The starting design is a 70-residue minibinder that lays its second strand along a strand of its target, an Lrp/AsnC family transcriptional regulator from Alphaproteobacteria, and rests its first helix against the neighboring surface.

Target sequence: MREKKSTEFAPLDEKDRRILRSLQEDGRMSHLALAEKVNLSATPCVRRVRRLEEEGFIRQYAAAVDPRAAGFNVCVIVMMKLSAKTRQAAEKFTAAIAKVKAVSECHSLSGRYDYLCKVYARDVAEFESLVMSDLSQLPGLMDMESFFILSSPVDARGVPV

Starting binder: GRPFSIRESENGNYILSYRWSRDADHDTEEARRERRRGAALMQAVIDVYRENDGEISLRETLRRAEARLA

Predicted complex (target, then binder):
Amino acid sequence: MREKKSTEFAPLDEKDRRILRSLQEDGRMSHLALAEKVNLSATPCVRRVRRLEEEGFIRQYAAAVDPRAAGFNVCVIVMMKLSAKTRQAAEKFTAAIAKVKAVSECHSLSGRYDYLCKVYARDVAEFESLVMSDLSQLPGLMDMESFFILSSPVDARGVPV
Amino acid sequence: GRPFSIRESENGNYILSYRWSRDADHDTEEARRERRRGAALMQAVIDVYRENDGEISLRETLRRAEARLA
Repeated sequence: MREKKSTEFAPLDEKDRRILRSLQEDGRMSHLALAEKVNLSATPCVRRVRRLEEEGFIRQYAAAVDPRAAGFNVCVIVMMKLSAKTRQAAEKFTAAIAKVKAVSECHSLSGRYDYLCKVYARDVAEFESLVMSDLSQLPGLMDMESFFILSSPVDARGVPV
Repeated sequence: GRPFSIRESENGNYILSYRWSRDADHDTEEARRERRRGAALMQAVIDVYRENDGEISLRETLRRAEARLA
């Protein structure tokens, strides 16, 4: 009956939330700048950041690459349906799709489609080629329907801590 | 059916999608031609939409994209 989330994690206080919000915006912010922003001295700020990392609130620090600057001018949402709904089919599919580098996200869904993927390509012709060469080879895949992203007014903002 | 489709929805909006199905024959010359043509049109749609900062409707975007390929 014990709730894992609120009791097993030290609750986030407002300083923790401000640290998380700031680091979601600038993961390279110095500890000195961060401490100033959240009204802490350096030592307690560093201690809080380390705790947030150790407890798993902060999972990683990674660069967010601008796709267009890197030559990826097309981003596609791909809905996929498998022929079988078994655990074995799902395991084969997920193991295979993990190897397709163009797939930046893959999510299991509740509903008409089994998976939603986000795929980057240099242009539409390359995307079509990826479908025919890579995606169509995924085990158990029966159908896919793809929607081209035209714009992203909100993109990778993070969570509202 | 056709891999790229453009159709008018019940609401009068356009639906622009790419479909693939294991049951379809992808290796005919007709299928290859339609994929090439559809990819070119979809690319033009994306380009026109971006050149106008999304300030024109998808219907107008499609019209200009088709004209660009004519």

Binder Tyr18, Trp20 and Arg22 form backbone hydrogen bonds with target Ser146, Met144 and Met142, while the binder's helix covers target Val124, Glu128 and Phe148. Residues numbered above 70 always belong to the target.

All structures and outcomes here are computed predictions, untested by experiment. Each mutant is built on the current lead, initially the starting design, and its changes are kept only if it improves on that lead.

## Mutant 1

What happens with Tyr18Phe, Met42Glu, Tyr49Phe and Arg50Ile?

Result: A large predicted loss. Phe18 keeps the backbone bond but leaves target Glu128 and Val131, and Ile50 cannot hydrogen-bond to the backbone of Asn73. Glu42 puts a charge against hydrophobic Val124 and Phe148, which is probably costly.

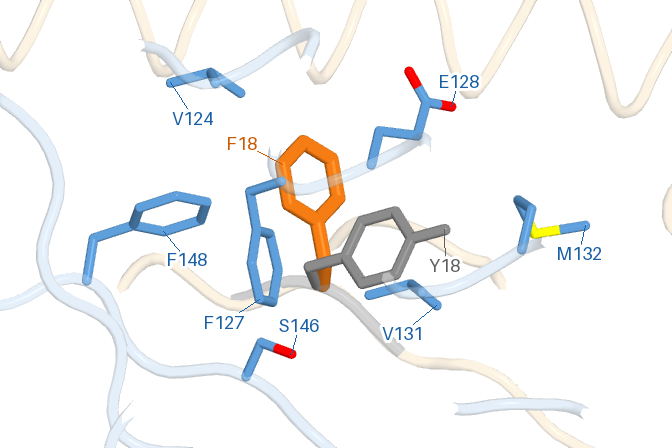
Tyr18Phe near target Glu128 and Val131, with the old side chain gray, the new one orange and target residues blue. Only one of the repeated predictions is pictured each time, with dashes for its possible hydrogen bonds; the discussion ignores those that don't recur across predictions.

## Mutant 2

How does the binder respond to Phe4Val, Trp20Ser, Arg22Gln and Arg50Tyr?

Result: Predicted affinity is far lower. No reliable binding arrangement emerges, so only the old contacts offer clues. Trp20 lay against six target residues, including Val131, Leu141 and Met144, a surface that little serine is unlikely to cover. Both replaced arginines also donated hydrogen bonds to the target backbone.

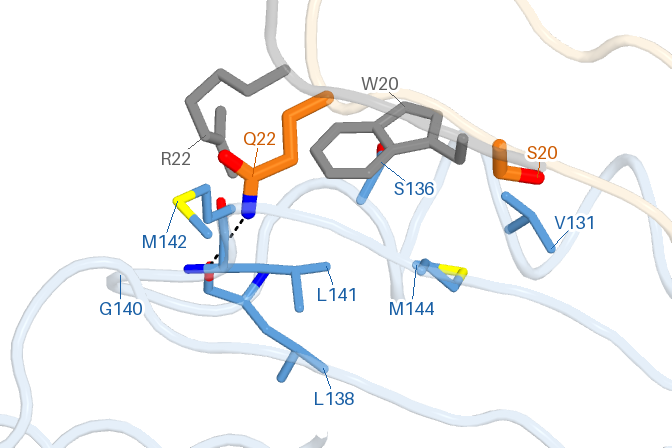
Trp20Ser and Arg22Gln with target Val131, Ser136, Leu141 and Met144.

## Mutant 3

What do Ser5Arg, Tyr14Leu, Ile15Val and Ala39Val do together?

Result: The combination is computed to be favorable, and all four changes enter the current lead. Ala39 only grazed target Val124 and Ala125; the larger valine packs against both and Glu128, plausibly filling a gap. The other three positions make little or no target contact, though they may contribute. Nearby, binder Ser17 gains a hydrogen bond to Glu145 as Arg19 loses its salt bridge there.

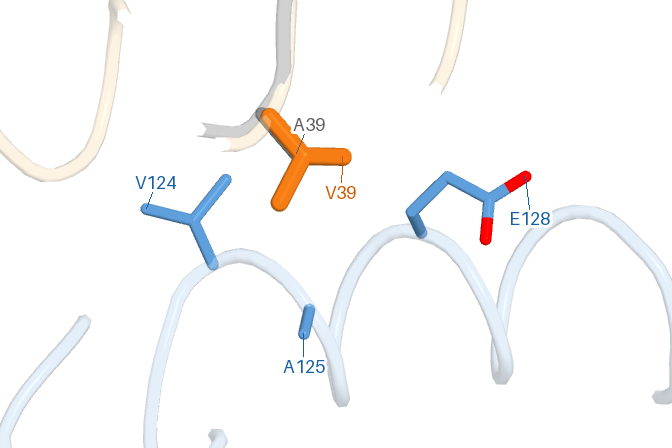
Ala39Val beside target Val124, Ala125 and Glu128.

## Mutant 4

Where do Tyr18Leu, Arg19Glu, Val39Tyr and Met42Ala take the design?

Result: The predicted effect is negative. Leu18 trades contact with target Glu128 and Val131 for Phe148, Ala42 no longer reaches Val124, and Glu19 sits near Glu145, where like charges probably repel. Tyr39 reaches Phe127 and Phe148, apparently without making up the difference.

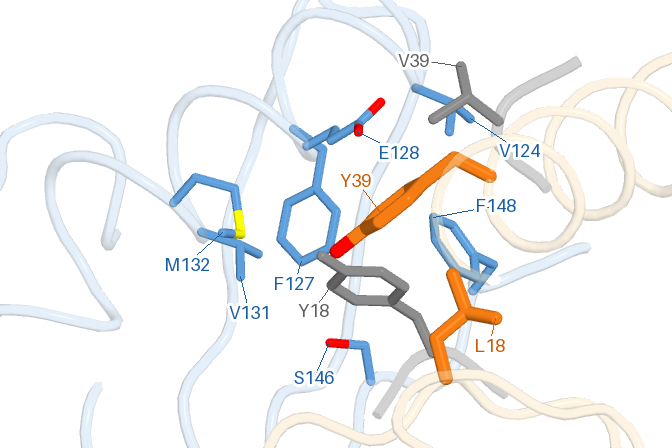
Tyr18Leu and Val39Tyr among target Val124, Glu128, Val131 and Phe148.

## Mutant 5

How do Tyr18Ala, Arg22Gln, Gln43Ala and Leu58Phe fare?

Result: Predicted affinity is lower. Ala18 loses the ring's packing on the target helix, while Gln22 and Ala43 give up side-chain hydrogen bonds to the backbone of Ser136, Leu141 and Val124. Strand pairing survives and even extends, with binder Leu16 bonding to Phe148, which suggests that pairing needs support from side chains.

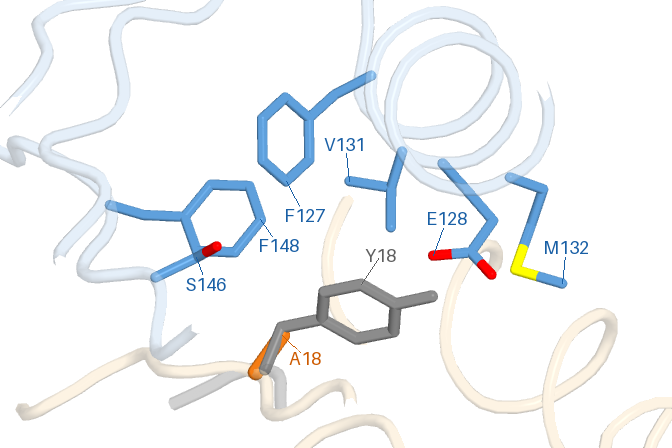
Tyr18Ala facing target Glu128, Val131 and Ser146.

## Mutant 6

What follows from Tyr18Phe, Met42Ile, Tyr49Trp and Leu58Met?

Result: This set is computed to be unfavorable. Phe18 still meets target Val131 but not Glu128, hinting that tyrosine's hydroxyl suits this partly polar site. The other three positions keep their partners, so the contacts explain little more.

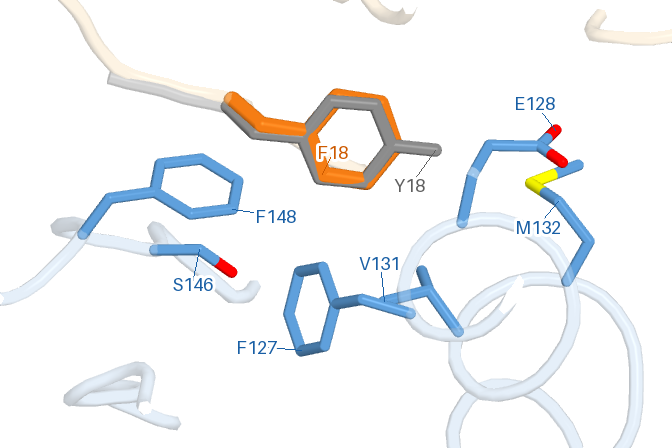
Tyr18Phe alongside target Glu128, Val131 and Met132.

## Mutant 7

Do Leu16Phe, Ser17Asn, Gln43Arg and Ile46Val help or hurt?

Result: The predicted effect is strongly negative. Arg43 loses glutamine's hydrogen bond to the backbone of target Val124, and Val46, one carbon smaller than isoleucine, no longer reaches Phe148. Both may loosen the helix's hold. On the strand, Asn17 preserves serine's contacts, and Phe16 loses only marginal ones.

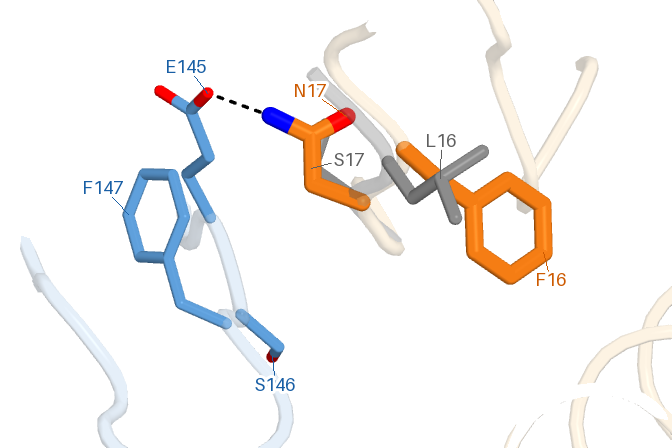
Ser17Asn and Leu16Phe opposite target Glu145, Ser146 and Phe147.

## Mutant 8

What comes of Arg7Val, Ser17Lys, Gln43Asn and Leu58Tyr?

Result: Predicted affinity is much lower. Lys17 forms a salt bridge with target Glu145, but the one from Arg7 disappears. Asn43 retains an amide yet seems too short to bond to Val124. Although Tyr58 settles against Leu150, the unchanged binder Ile46 comes away from Phe148.

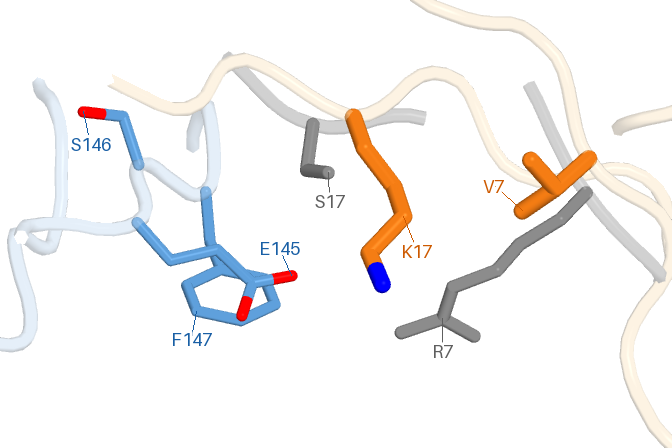
Ser17Lys and Arg7Val near target Glu145 and Phe147.

## Mutant 9

How do Tyr18Phe, Arg35Met, Val39Ala and Leu58Lys affect the design?

Result: They bring a large predicted loss. Three changes converge on target Glu128: Phe18 loses contact with it, neutral Met35 cannot keep the salt bridge, and Ala39 only brushes it and Val124. A restored bridge from binder Arg19 to Glu145 apparently cannot offset the thinner coverage of the target helix.

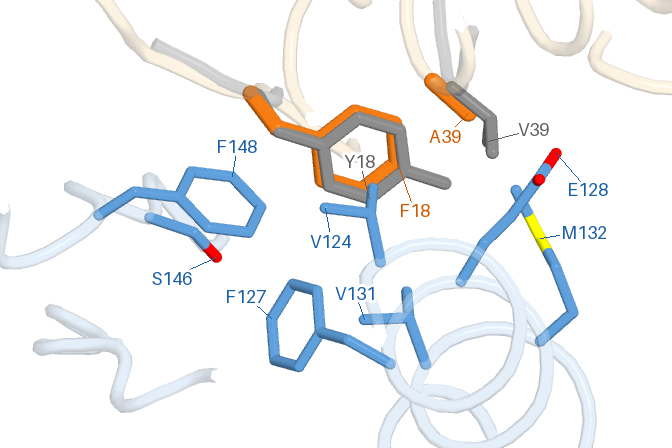
Tyr18Phe and Val39Ala with target Val124, Glu128 and Val131.

## Mutant 10

What is the effect of Tyr18Asn, Arg35Phe, Tyr49Lys and Leu58Glu?

Result: The mutant is computed to be highly unfavorable. Its placement on the target is uncertain, leaving the new contacts unknown. Possible causes include removing the ring that covered target Val131, removing the charge that paired with Glu128, and putting charged residues near hydrophobic Leu150.

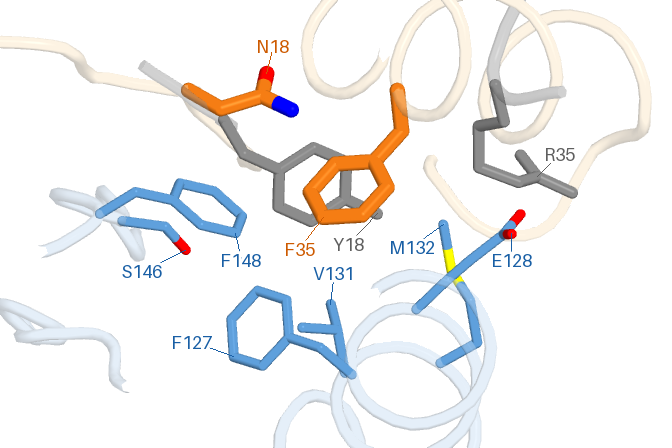
Tyr18Asn and Arg35Phe shown with target Glu128, Val131 and Met132.

## Mutant 11

Which way do Leu16Ala, Tyr18Leu, Arg35Lys and Gln43Arg move the prediction?

Result: Toward far lower predicted affinity. Leu18 again meets target Phe148 instead of Glu128 and Val131, and Arg43 again lacks the bond to Val124. Lys35 keeps the salt bridge but loses Met132, so matching arginine's charge reproduces only some of its contacts.

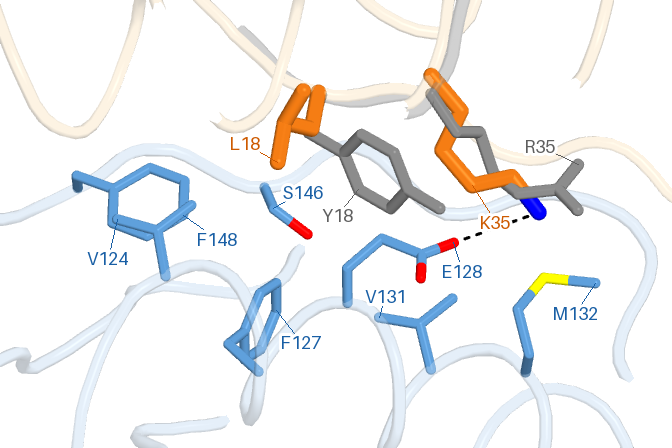
Tyr18Leu and Arg35Lys beside target Glu128, Met132 and Phe148.

## Mutant 12

What if the changes are Arg7Tyr, Leu16Phe, Arg35Lys and Ile46Val?

Result: There is a predicted loss. Tyr7 gives up the salt bridge to target Glu145, Lys35 misses Met132, and Val46 falls short of Phe148. Despite its bulk, Phe16 merely skims the target strand and probably offers little in return.

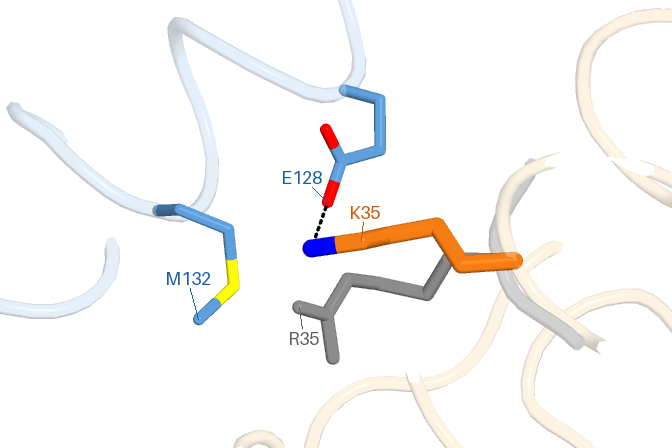
Arg35Lys next to target Glu128 and Met132.

## Mutant 13

How does a mutant with Arg19Lys, Arg35Lys, Ile46Asn and Tyr49Leu compare?

Result: Its predicted affinity is much lower. Asn46 hydrogen-bonds to the backbone of target Asn73 but abandons Phe148, likely a poor exchange because an amide must shed water to make that bond. Lys35 once more loses Met132, while Lys19 and Leu49 retain the existing contacts.

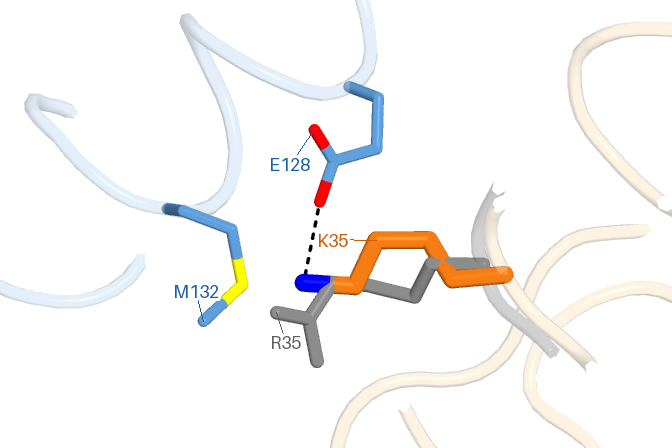
Arg35Lys with target Glu128 and Met132.

## Mutant 14

What happens with Asp23Arg, Met42Val, Leu58Ala and Leu62Ile?

Result: A predicted gain, making this mutant the current lead. Asp23 hardly met the target, whereas Arg23 forms a salt bridge with Asp143, a natural fit for this acidic strand. Val42 still covers Val124 and Phe148, and Ala58 and Ile62 have no lasting target contact. Elsewhere, binder Leu16 pairs with and packs against Phe148, and Leu14 reaches Leu150, though Ser17 leaves Glu145. The new bridge and longer pairing may both help, but no single change can be credited.

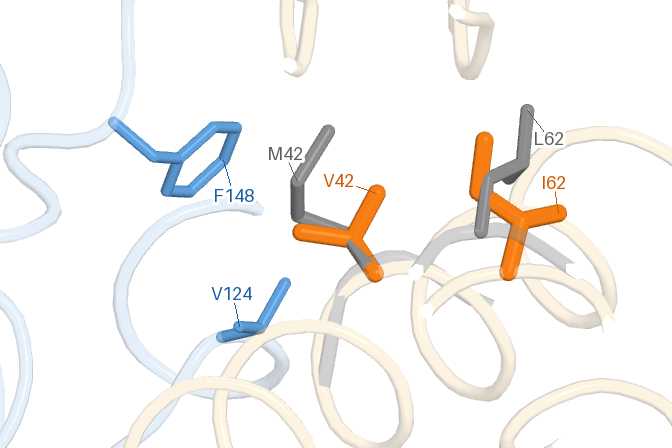
Met42Val and Leu62Ile, with target Val124 and Phe148.

## Mutant 15

Where do Ser21Ala, Arg22Val, Ile46Val and Arg50Ile leave the design?

Result: The predicted effect is strongly negative. Nonpolar side chains erase the hydrogen bonds from Ser21 to target Asp143, from Arg22 to Ser136 and Leu141, and from Arg50 to Asn73. Val46 again loses Phe148, and the salt bridge from binder Arg23 disappears too.

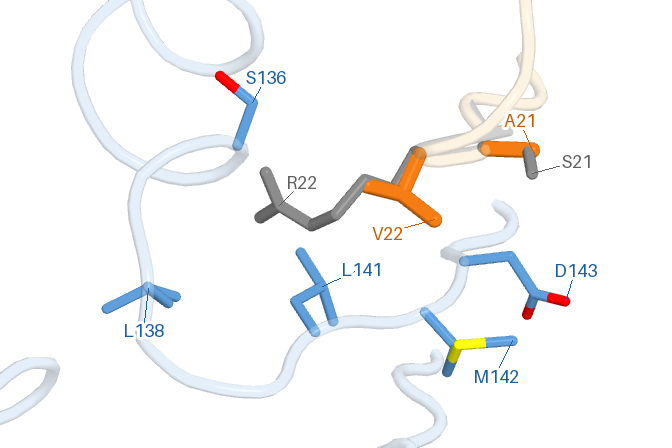
Arg22Val and Ser21Ala near target Ser136, Leu141 and Asp143.

## Mutant 16

What do Leu16Val, Tyr18Lys, Arg22Tyr and Ile46Leu bring?

Result: A large predicted loss. Lys18 gains a salt bridge to target Glu128, and Val16 and Leu46 stay on Phe148. However, Tyr22 loses the bonds to Ser136 and Leu141, and binder Arg23 parts from Asp143. These losses, perhaps with the removal of Tyr18's ring, seem to outweigh the new charge pair.

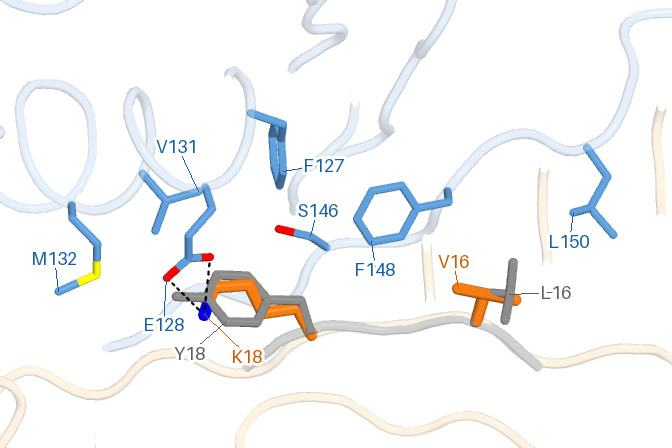
Tyr18Lys and Leu16Val among target Glu128, Val131 and Phe148.

## Mutant 17

How do Leu16Val, Arg19Leu, Ser21Arg and Arg35Lys turn out?

Result: They are computed to be very unfavorable. Arg21 forms a salt bridge with target Asp143, but binder Arg23 loses its own. Met132 loses contact with both binder position 35 and His26, and Trp20 slips off Met142. Val16 and Leu19 keep their partners, so the cost may lie around the binder's loop.

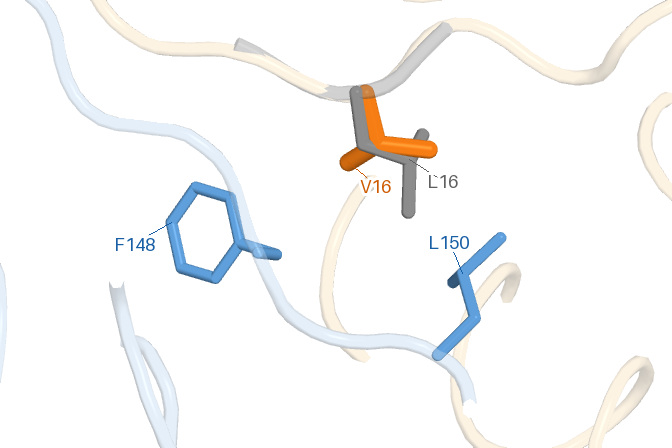
Leu16Val beside target Phe148 and Leu150.

## What the target wants

The best design is mutant 14, with predicted affinity far higher than the starting design's and a confidently modelled interface. It carries Ser5Arg, Tyr14Leu, Ile15Val, Asp23Arg, Ala39Val, Met42Val, Leu58Ala and Leu62Ile.

Final binder: GRPFRIRESENGNLVLSYRWSRRADHDTEEARRERRRGVALVQAVIDVYRENDGEISARETIRRAEARLA

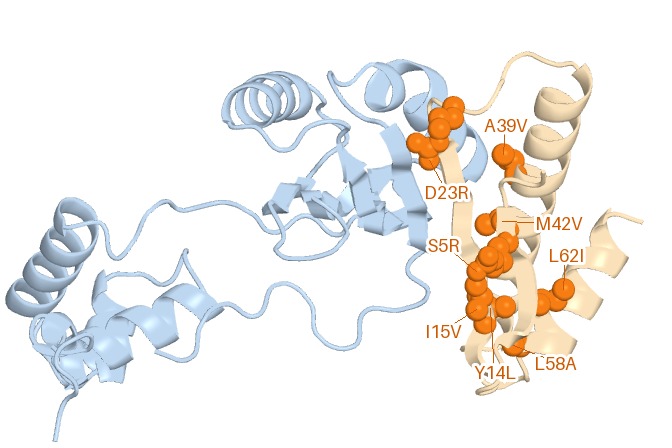
The final complex, with the target pale blue, the binder pale orange and side chains that differ from the start as orange spheres.

Because changes always came in groups, preferences at single positions are inferences. The predictions favor a binder strand paired with the target from Met142 to Phe148, with Tyr18 and Trp20 laying large aromatic rings against Val131. On the binder's helix, they favor compact hydrophobic residues around target Val124 and Phe148: valine at 39 and 42, and isoleucine at 46.

Around this core, they favor polar side chains with the right reach. Binder Arg22, Gln43 and Arg50 bond to the target backbone, while Arg7, Arg23 and Arg35 supply positive charge for Glu145, Asp143 and Glu128.

They disfavor combinations that replace Tyr18, Trp20, Arg22 or Gln43, shorten Ile46, swap Arg35 even for lysine, or put acids at 19 or 42. A new salt bridge is expected to offer little when it costs an existing one.